Client: The target is the TsaA-like domain of PYRAB06630, a probable S-adenosyl-L-methionine-binding protein from Pyrococcus abyssi: YRPIGIIHSPFKEPKDVPIQASAAKDIEGTVEVFPEFSEGLKDIEEFSHIILIYHFHRAKFKGLLVEPYMHEEKHGVFATRAPARPNPIGISVVRLVERKGNILRIRDVDILDGTPLLDIKPYVPEFDVREN

The starting antibody Fv is: VH: EVQLVESGGGLVQPGRSLRLSCTASGFTLSNTKISWVRQAPGKGLEWVAEIISTKYGGHTEYAESVKGRFTISRDDSKSIVYLQMNSLRTEDTALYYCTREPLYFSYDSNGKAIREYVWGKGTTVTVSS VL: DIQMTQSPSSVSASVGDRVTITCRASQSVHESLNWYQQKPGKAPKLLIYAADRLRSGVPSRFSGSGSGTDFTLTISSLQPEDFASYFCQQSRFTPYTFGGGTKVEME

Co-folded model of the target and the binder:
Amino acid sequence: YRPIGIIHSPFKEPKDVPIQASAAKDIEGTVEVFPEFSEGLKDIEEFSHIILIYHFHRAKFKGLLVEPYMHEEKHGVFATRAPARPNPIGISVVRLVERKGNILRIRDVDILDGTPLLDIKPYVPEFDVREN
Amino acid sequence: EVQLVESGGGLVQPGRSLRLSCTASGFTLSNTKISWVRQAPGKGLEWVAEIISTKYGGHTEYAESVKGRFTISRDDSKSIVYLQMNSLRTEDTALYYCTREPLYFSYDSNGKAIREYVWGKGTTVTVSS
Amino acid sequence: DIQMTQSPSSVSASVGDRVTITCRASQSVHESLNWYQQKPGKAPKLLIYAADRLRSGVPSRFSGSGSGTDFTLTISSLQPEDFASYFCQQSRFTPYTFGGGTKVEME
């Protein structure tokens, strides 16, 4: 995969990144899309939320069984969102606050600073919401 | 200290031109947004134009009321942003402010974003016969 | 262009009063709504951004709420320094239009 940009956040080390989504609420960050891809942002302002697809670039794969919450039994990595997995790809739904050229200002950031961005998709409730 | 000083305002006749300057100090123009906002006497605020400055080029946007007549530009060597105002009309009479906002957040020790939004003091443009 | 309708246009109030100012957008701007305070002869000052985020150094008596098309600025207990004009601005779609303003005056 080829990165299309960089995600900026206040989280400088992996240990600083919120484990649960509620702890990421209202955390502000920036998505920098590289200039060669910025035309692809046309109309992105129409969407209140976007899906960021990114590389857990500092994750180290250590096996297919993981302990995603401290003091819990191990689970198969694909039954978790843990970063340490065979292809360390993350997804996050974030609020899009503003666009300034190739720069997007976002909220609800749960992503390490300097994380390579792989792709952006719009969050579309009709497609993305699934009730239990 | 981040500061913006507007200049170039004055009294001009309709149909004439005027160039406003926004002189920046305490920061570089790279990775910033500079905007012009105007306020007619006794009236509300109107966003006029913006320029986003990157090392890869700039992006400009204009309010419909000024599109085709006003041009925003920058001179990085002088740290100045210009608003060239052509074909002036009486409704362009206003106090013109420039504003600055960084494109990236800086964060305090608690990880909260710091919003560094700065306004100049404005320069007055009067368009009348 | 997105029209921003701000109400009321003026409010007469006393120190200690709760003041509520509303702003309505002609189409959804999601949460991209700023509030500014302006005193006579001064440049506007950002109070709230992203609908409900209080700028550092702004007193906690100021609060913002809303999303989509309907937004509110509340001053919970008016202070002498709060007599000023207040403006909303949407920051979602160019042009970034302002509301017409609300003048808060001493009764």

Where does it sit?

Consultant: On a strand surface rich in charged residues, including Glu28, Arg95, Glu98, Lys100, Arg105 and Arg107, and on the neighbouring stretch from Glu45 to Ser48. All structures and outcomes here are model predictions, so experiments might disagree. Numbering is sequential along each chain; binder residues carry VH or VL, and unlabelled residues are the target's.

Client: What comes of VH Tyr56→Ser, VH Ala113→His, VL His30→Thr and VL Arg92→His?

Consultant: The original VH residues touch Pro35 and Glu28, while the VL pair hydrogen-bond to the target backbone around Glu46. Predicted affinity falls sharply. No reliable pose emerges, and no single edit can be blamed.

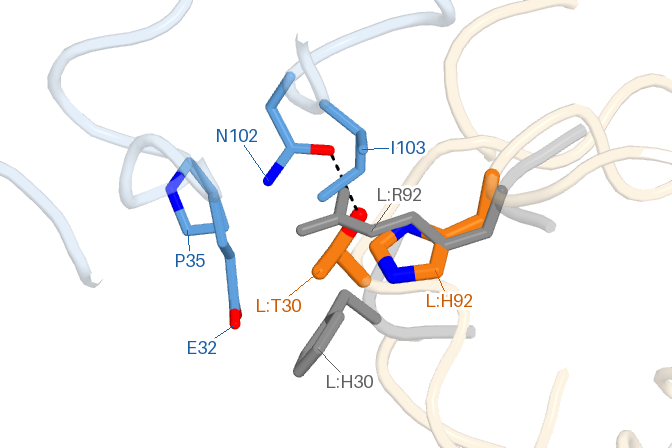
VL Arg92→His and VL His30→Thr near Glu32, Pro35, Asn102 and Ile103, with the old binder overlaid on the new pose (old side chains gray, new orange, target blue). In every panel, a dashed line is a polar contact in that particular model; the text goes by what most predictions agree on, which may be fewer bonds.

Client: And VH Glu101→Asp, VH Tyr104→Phe, VH Arg115→Tyr and VL Ser32→Gly?

Consultant: VH Glu101 pairs with Lys100 and Arg105, VH Tyr104 bonds to Glu32, VH Arg115 pairs with Glu98, and VL Ser32 bonds to Val97's backbone. The set is predicted to be beneficial and becomes the incumbent, the base for further edits. VH Asp101 keeps both salt bridges, VH Phe104 keeps the ring packing, and VH Tyr115 bonds to Lys100 and Arg105. Removing a positive charge beside Arg105 may outweigh the lost bonds.

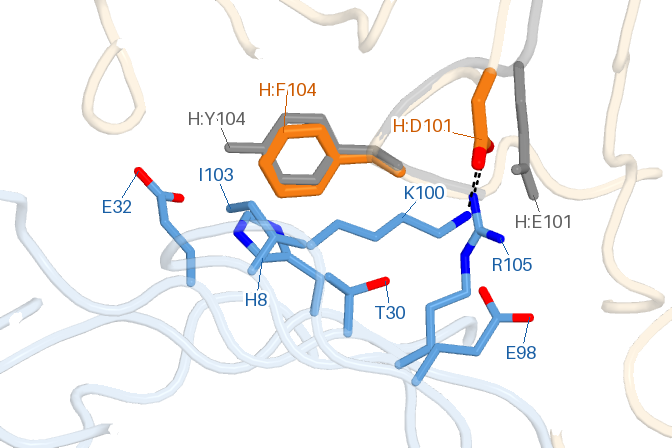
VH Tyr104→Phe and VH Glu101→Asp with His8, Glu32, Lys100 and Arg105.

Client: What about VH Tyr56→Phe, VH Phe104→Tyr, VH Tyr107→Leu and VL Glu31→Ile?

Consultant: The first two positions touch Glu32 and Ile103, VH Tyr107 covers Ser9 and Pro10 and bonds to Glu28's backbone, and VL Glu31 pairs with Arg95 and Arg107. This candidate is far inferior by the score, with no dependable pose to explain why.

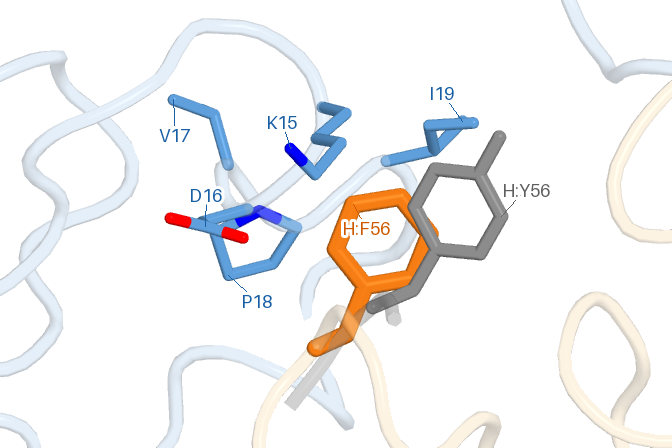
VH Tyr56→Phe near target residues Lys15 to Ile19, with the old binder overlaid on the new pose.

Client: And VL Glu31→Ile alone, replacing that partner of Arg95 and Arg107?

Consultant: Predicted affinity rises slightly, making this the incumbent. Isoleucine lies against Val97 and both arginines, so nonpolar contact with their long side chains probably compensates for the salt bridges.

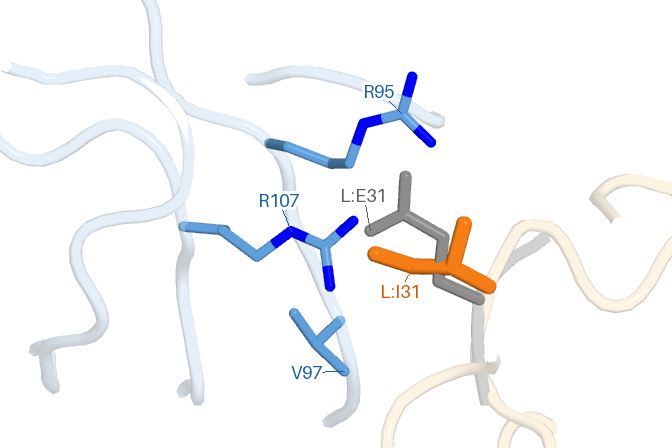
VL Glu31→Ile with Arg95, Val97 and Arg107.

Client: How about VH Lys55→Ile, VL His30→Asn, VL Ile31→Glu and VL Arg92→Asn?

Consultant: Besides that isoleucine packing, VH Lys55 grazes Pro35, VL His30 touches Ser48, and VL Arg92 bonds to the backbones of Glu45, Phe47, Leu96 and Val97. The combination is predicted to be neutral, so the incumbent stays. VL Asn30 takes up three of those backbone partners, which may cover for the missing arginine.

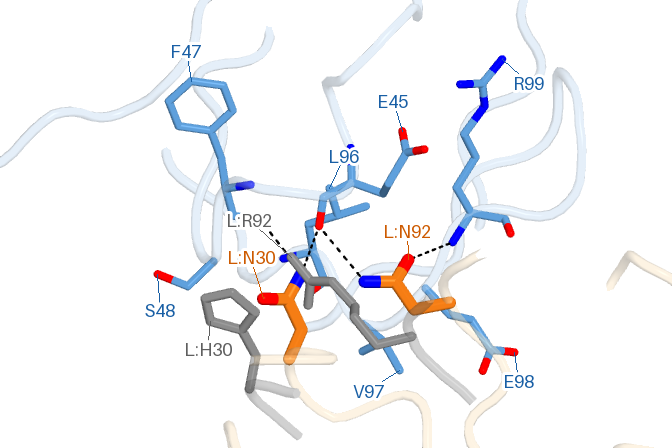
VL Arg92→Asn and VL His30→Asn with Glu45, Phe47, Leu96 and Arg99.

Client: What of VH Phe105→Leu with VL Arg92→Ile?

Consultant: The phenylalanine rests on Glu28, Gly29 and Arg105, and the arginine holds that backbone cluster. The pair is predicted to be strongly deleterious, leaving the pose uncertain. Isoleucine's side chain cannot donate hydrogen bonds, though either edit could be responsible.

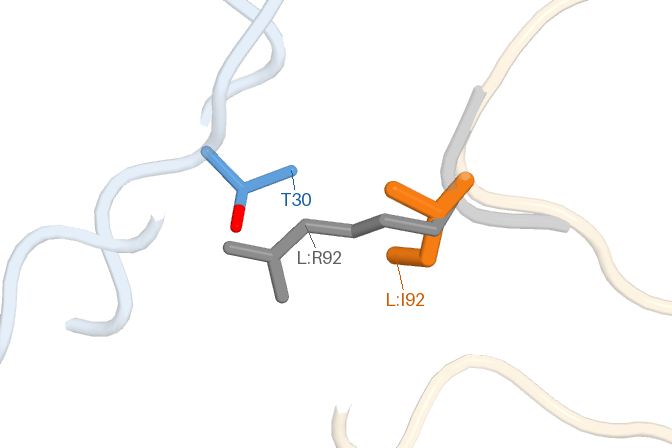
VL Arg92→Ile near Thr30, with the old binder overlaid on the new pose.

Client: And just VL Arg92→Tyr, at the same backbone cluster?

Consultant: Predicted affinity falls steeply, and no convincing pose remains. One hydroxyl on a rigid ring probably cannot replace a flexible side chain that reaches several carbonyls.

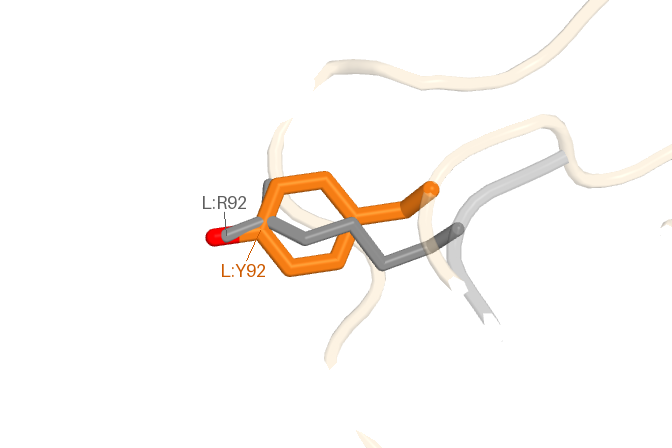
VL Arg92→Tyr, with the old binder overlaid on the new pose and no target residue near enough to draw.

Client: What follows from VH Phe104→Ile with VL Ile31→Glu?

Consultant: The ring touches His8, Thr30, Glu32 and Ile103; VL Ile31 touches Arg95, Val97 and Arg107. Predicted affinity holds about level, and the incumbent stays. VH Ile104 reaches only His8 and Thr30, but the restored salt bridges of VL Glu31 may offset that.

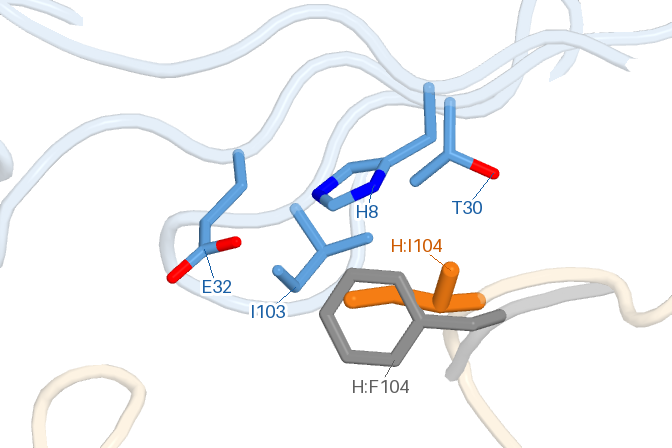
VH Phe104→Ile with His8, Thr30, Glu32 and Ile103.

Client: Next, VH Gly57→Leu, VH Phe105→Tyr, VL Arg53→His and VL Tyr96→Trp?

Consultant: VH Gly57 skims Asn102, VH Phe105 covers Glu28, Gly29 and Arg105, VL Arg53 pairs with Asp26, and VL Tyr96 grazes Arg99. The candidate is inferior by the score. VH Tyr105 and VL His53 both add hydrogen bonds to Glu28 while the Asp26 salt bridge disappears; the contacts leave the cause unclear.

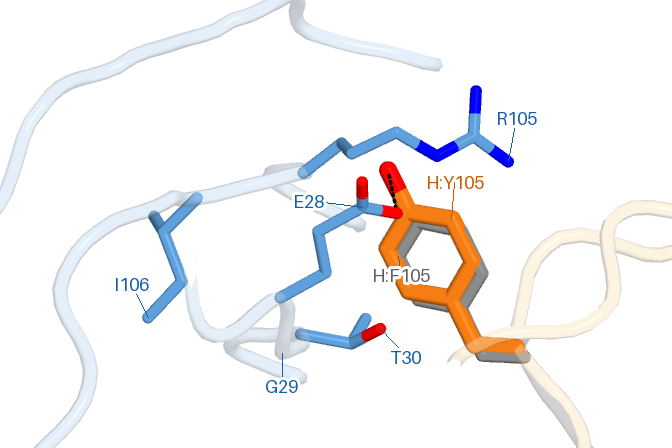
VH Phe105→Tyr with Glu28, Gly29 and Arg105.

Client: And VH Leu103→Asp with VL Gly32→Val?

Consultant: The leucine lies against Lys100 and Ile103, and the glycine just reaches Val97. Predicted affinity falls a long way, without a trustworthy pose. Charge in a nonpolar contact or crowding near Val97 could be the cause.

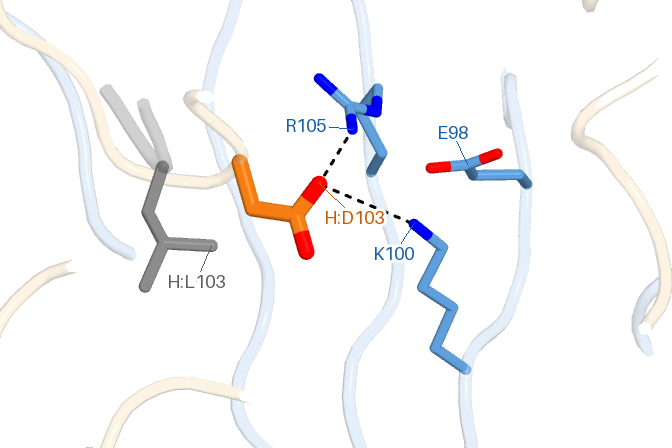
VH Leu103→Asp near Glu98, Lys100 and Arg105, with the old binder overlaid on the new pose.

Client: What about VH Gly57→Thr, VL Ile31→Tyr, VL Arg53→Lys and VL Arg92→Lys?

Consultant: These positions meet Asn102, the Val97 patch, Asp26 and the backbone cluster, respectively. Together the edits are predicted to be deleterious. VL Lys92 keeps backbone bonds only to Phe47 and Leu96, and VL Tyr31 misses Arg107. Lysine may be an incomplete substitute for arginine, though its effect is not isolated.

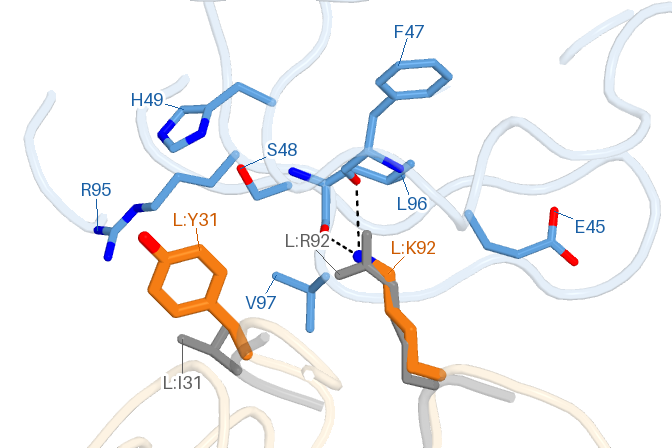
VL Arg92→Lys and VL Ile31→Tyr with Glu45, Phe47, Arg95, Leu96 and Val97.

Client: How do VH Lys33→Leu and VL His30→Phe fare?

Consultant: The lysine grazes Lys100 and the histidine touches Ser48. Predicted affinity rises, and this becomes the incumbent. VL Phe30 spreads across Ser48, His49 and Arg95. VH Leu33 rests on Lys100, which now pairs with VH Glu50 instead of VH Asp101. Removing a positive neighbour plausibly suits Lys100, though either edit may contribute.

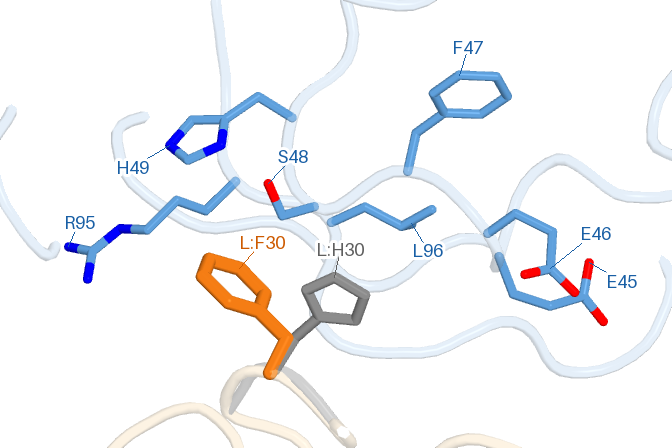
VL His30→Phe with Ser48, His49 and Arg95.

Client: And VL Phe30→Ala, at that contact with Ser48, His49 and Arg95?

Consultant: It is inferior by the score. Alanine hardly reaches Ser48, and is probably too short to cover this surface.

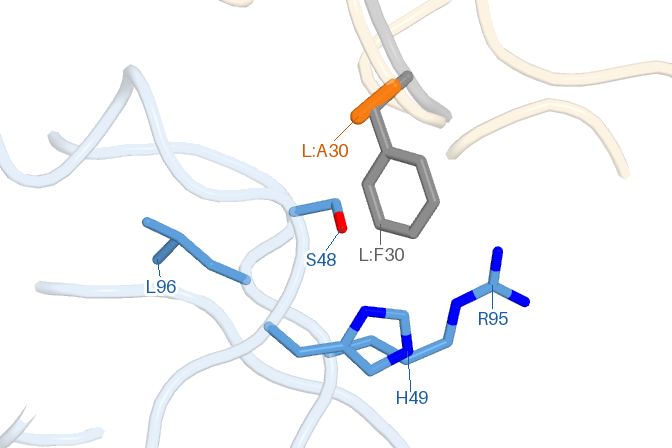
VL Phe30→Ala with Ser48, His49 and Arg95.

Client: What of VH Phe104→Ser, VH Tyr107→Val, VL Phe30→Thr and VL Arg53→Trp?

Consultant: The three rings cover the His8, Pro10 and Ser48 patches, and VL Arg53 touches Glu28 and Arg107. Predicted affinity falls heavily. VH Ser104 has no stable contact, VH Val107 keeps only Pro10, and VL Thr30 only Ser48. The combined loss of packing is a likely reason.

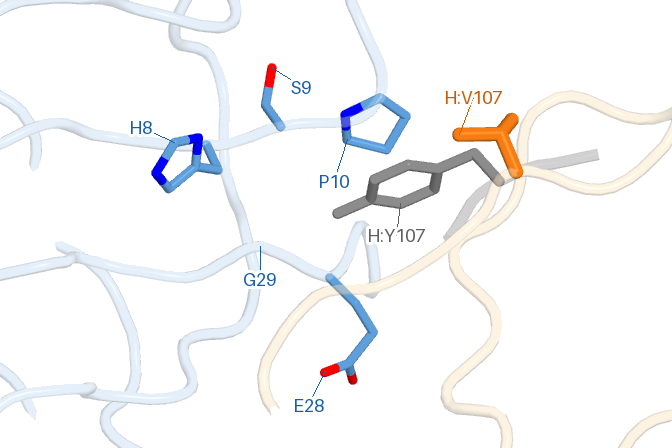
VH Tyr107→Val with Ser9, Pro10 and Glu28.

Client: And VL Phe93→Tyr, where the ring touches Glu45 and Glu46?

Consultant: That is predicted to be neutral and is not kept. Tyrosine gains a bond to Glu45's backbone but loses Glu46, apparently an even trade.

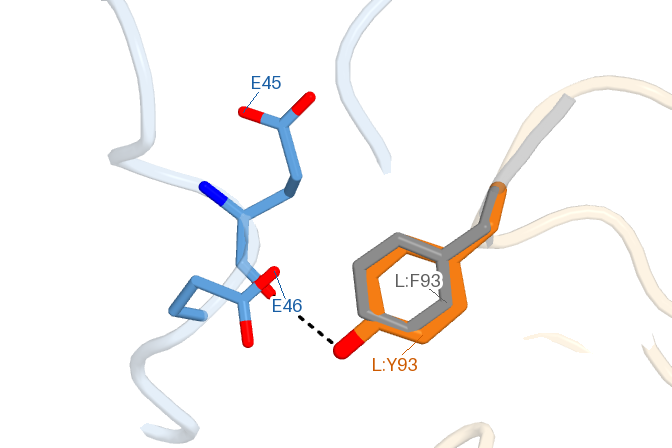
VL Phe93→Tyr with Glu45 and Glu46.

Client: What does VL Phe30→Gln do at Ser48, His49 and Arg95?

Consultant: Predicted affinity hardly moves, and the incumbent stays. Glutamine retains only Ser48. Set beside alanine, this suggests that reaching Ser48 matters more than having a ring.

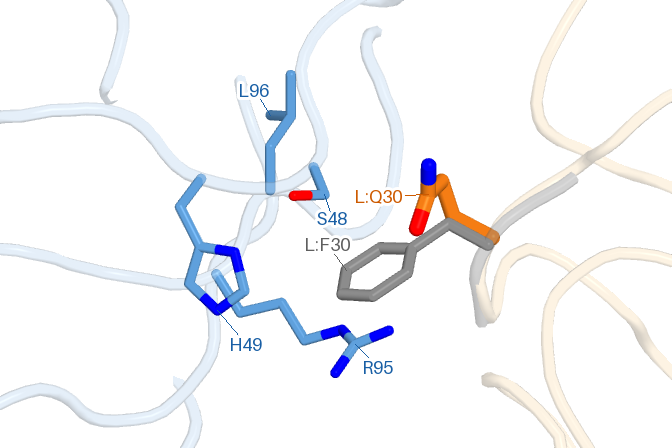
VL Phe30→Gln with Ser48, His49 and Arg95.

Client: How about VH Tyr56→Phe, VH Ser106→Glu, VL Phe30→His and VL Arg53→Asn?

Consultant: VH Tyr56 touches Glu32 and Ile103, VH Ser106 has no lasting partner, VL Phe30 covers the Ser48 patch, and VL Arg53 meets Glu28 and Arg107. The candidate is about equal by the score and is not adopted. VH Phe56 preserves the packing, VL His30 reaches Ser48, and VL Asn53 bonds to Glu28, which may explain the tolerance.

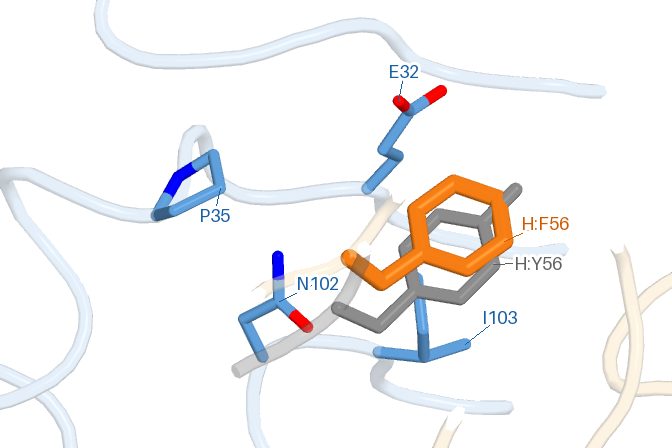
VH Tyr56→Phe with Glu32, Asn102 and Ile103.

Client: And VH Ala113→Tyr, VL Phe30→Tyr, VL Ala50→Ile and VL Phe93→Val?

Consultant: The alanines meet Glu28 and Arg107, respectively, and the rings cover the Ser48 patch and Glu45 with Glu46. The set is predicted to be highly deleterious. VH Tyr113 only brushes Glu28 and Arg105, and VL Val93 loses Glu46. Bulk replacing the alanines may shift the fit, since the salt bridge from VH Glu50 to Lys100 also goes.

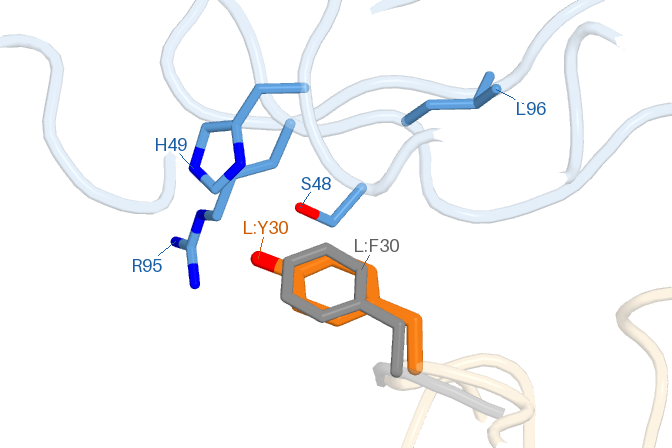
VL Phe30→Tyr with Ser48, Arg95 and Leu96.

Client: Which design is best overall?

Consultant: The one carrying VH Lys33→Leu, VH Glu101→Asp, VH Tyr104→Phe, VH Arg115→Tyr, VL His30→Phe, VL Glu31→Ile and VL Ser32→Gly. It is far superior to the start by the score, with a confidently modelled interface: VH: EVQLVESGGGLVQPGRSLRLSCTASGFTLSNTLISWVRQAPGKGLEWVAEIISTKYGGHTEYAESVKGRFTISRDDSKSIVYLQMNSLRTEDTALYYCTRDPLFFSYDSNGKAIYEYVWGKGTTVTVSS VL: DIQMTQSPSSVSASVGDRVTITCRASQSVFIGLNWYQQKPGKAPKLLIYAADRLRSGVPSRFSGSGSGTDFTLTISSLQPEDFASYFCQQSRFTPYTFGGGTKVEME

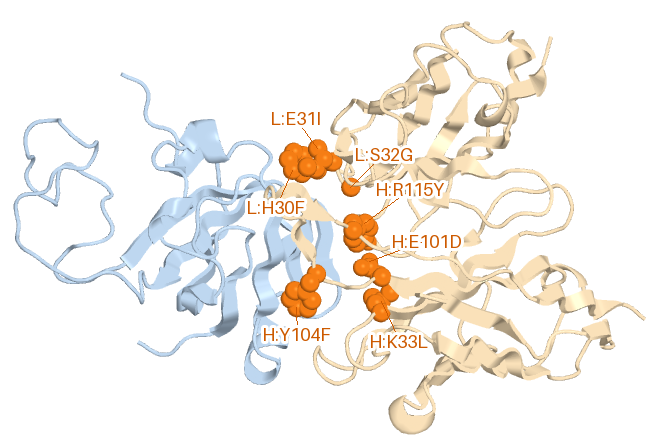
The final complex, target pale blue and binder pale orange, with side chains that differ from the start as orange spheres.

Client: So what does this target want from a binder?

Consultant: The predictions favor hydrogen-bond donors for the backbones of Glu45, Phe47, Leu96 and Val97. VL Arg92 supplies them, although asparagines at VL 30 and VL 92 appear to substitute in one combination. VL 30 is best large enough to reach Ser48, and VL 31 slightly prefers isoleucine to glutamate.

They also favor broad packing by VH Leu103, VH Phe104, VH Phe105 and VH Tyr107. Around Lys100 and Arg105, they lean toward acids at VH 50 and VH 101, with uncharged residues at VH 33 and VH 115, though this rests on contacts and grouped edits.

The clearest things to avoid are tyrosine at VL 92 and alanine at VL 30. Less certainly, avoid stripping several rings at once, placing charge at VH 103, or adding bulk at VL 32, VL 50 and VH 113.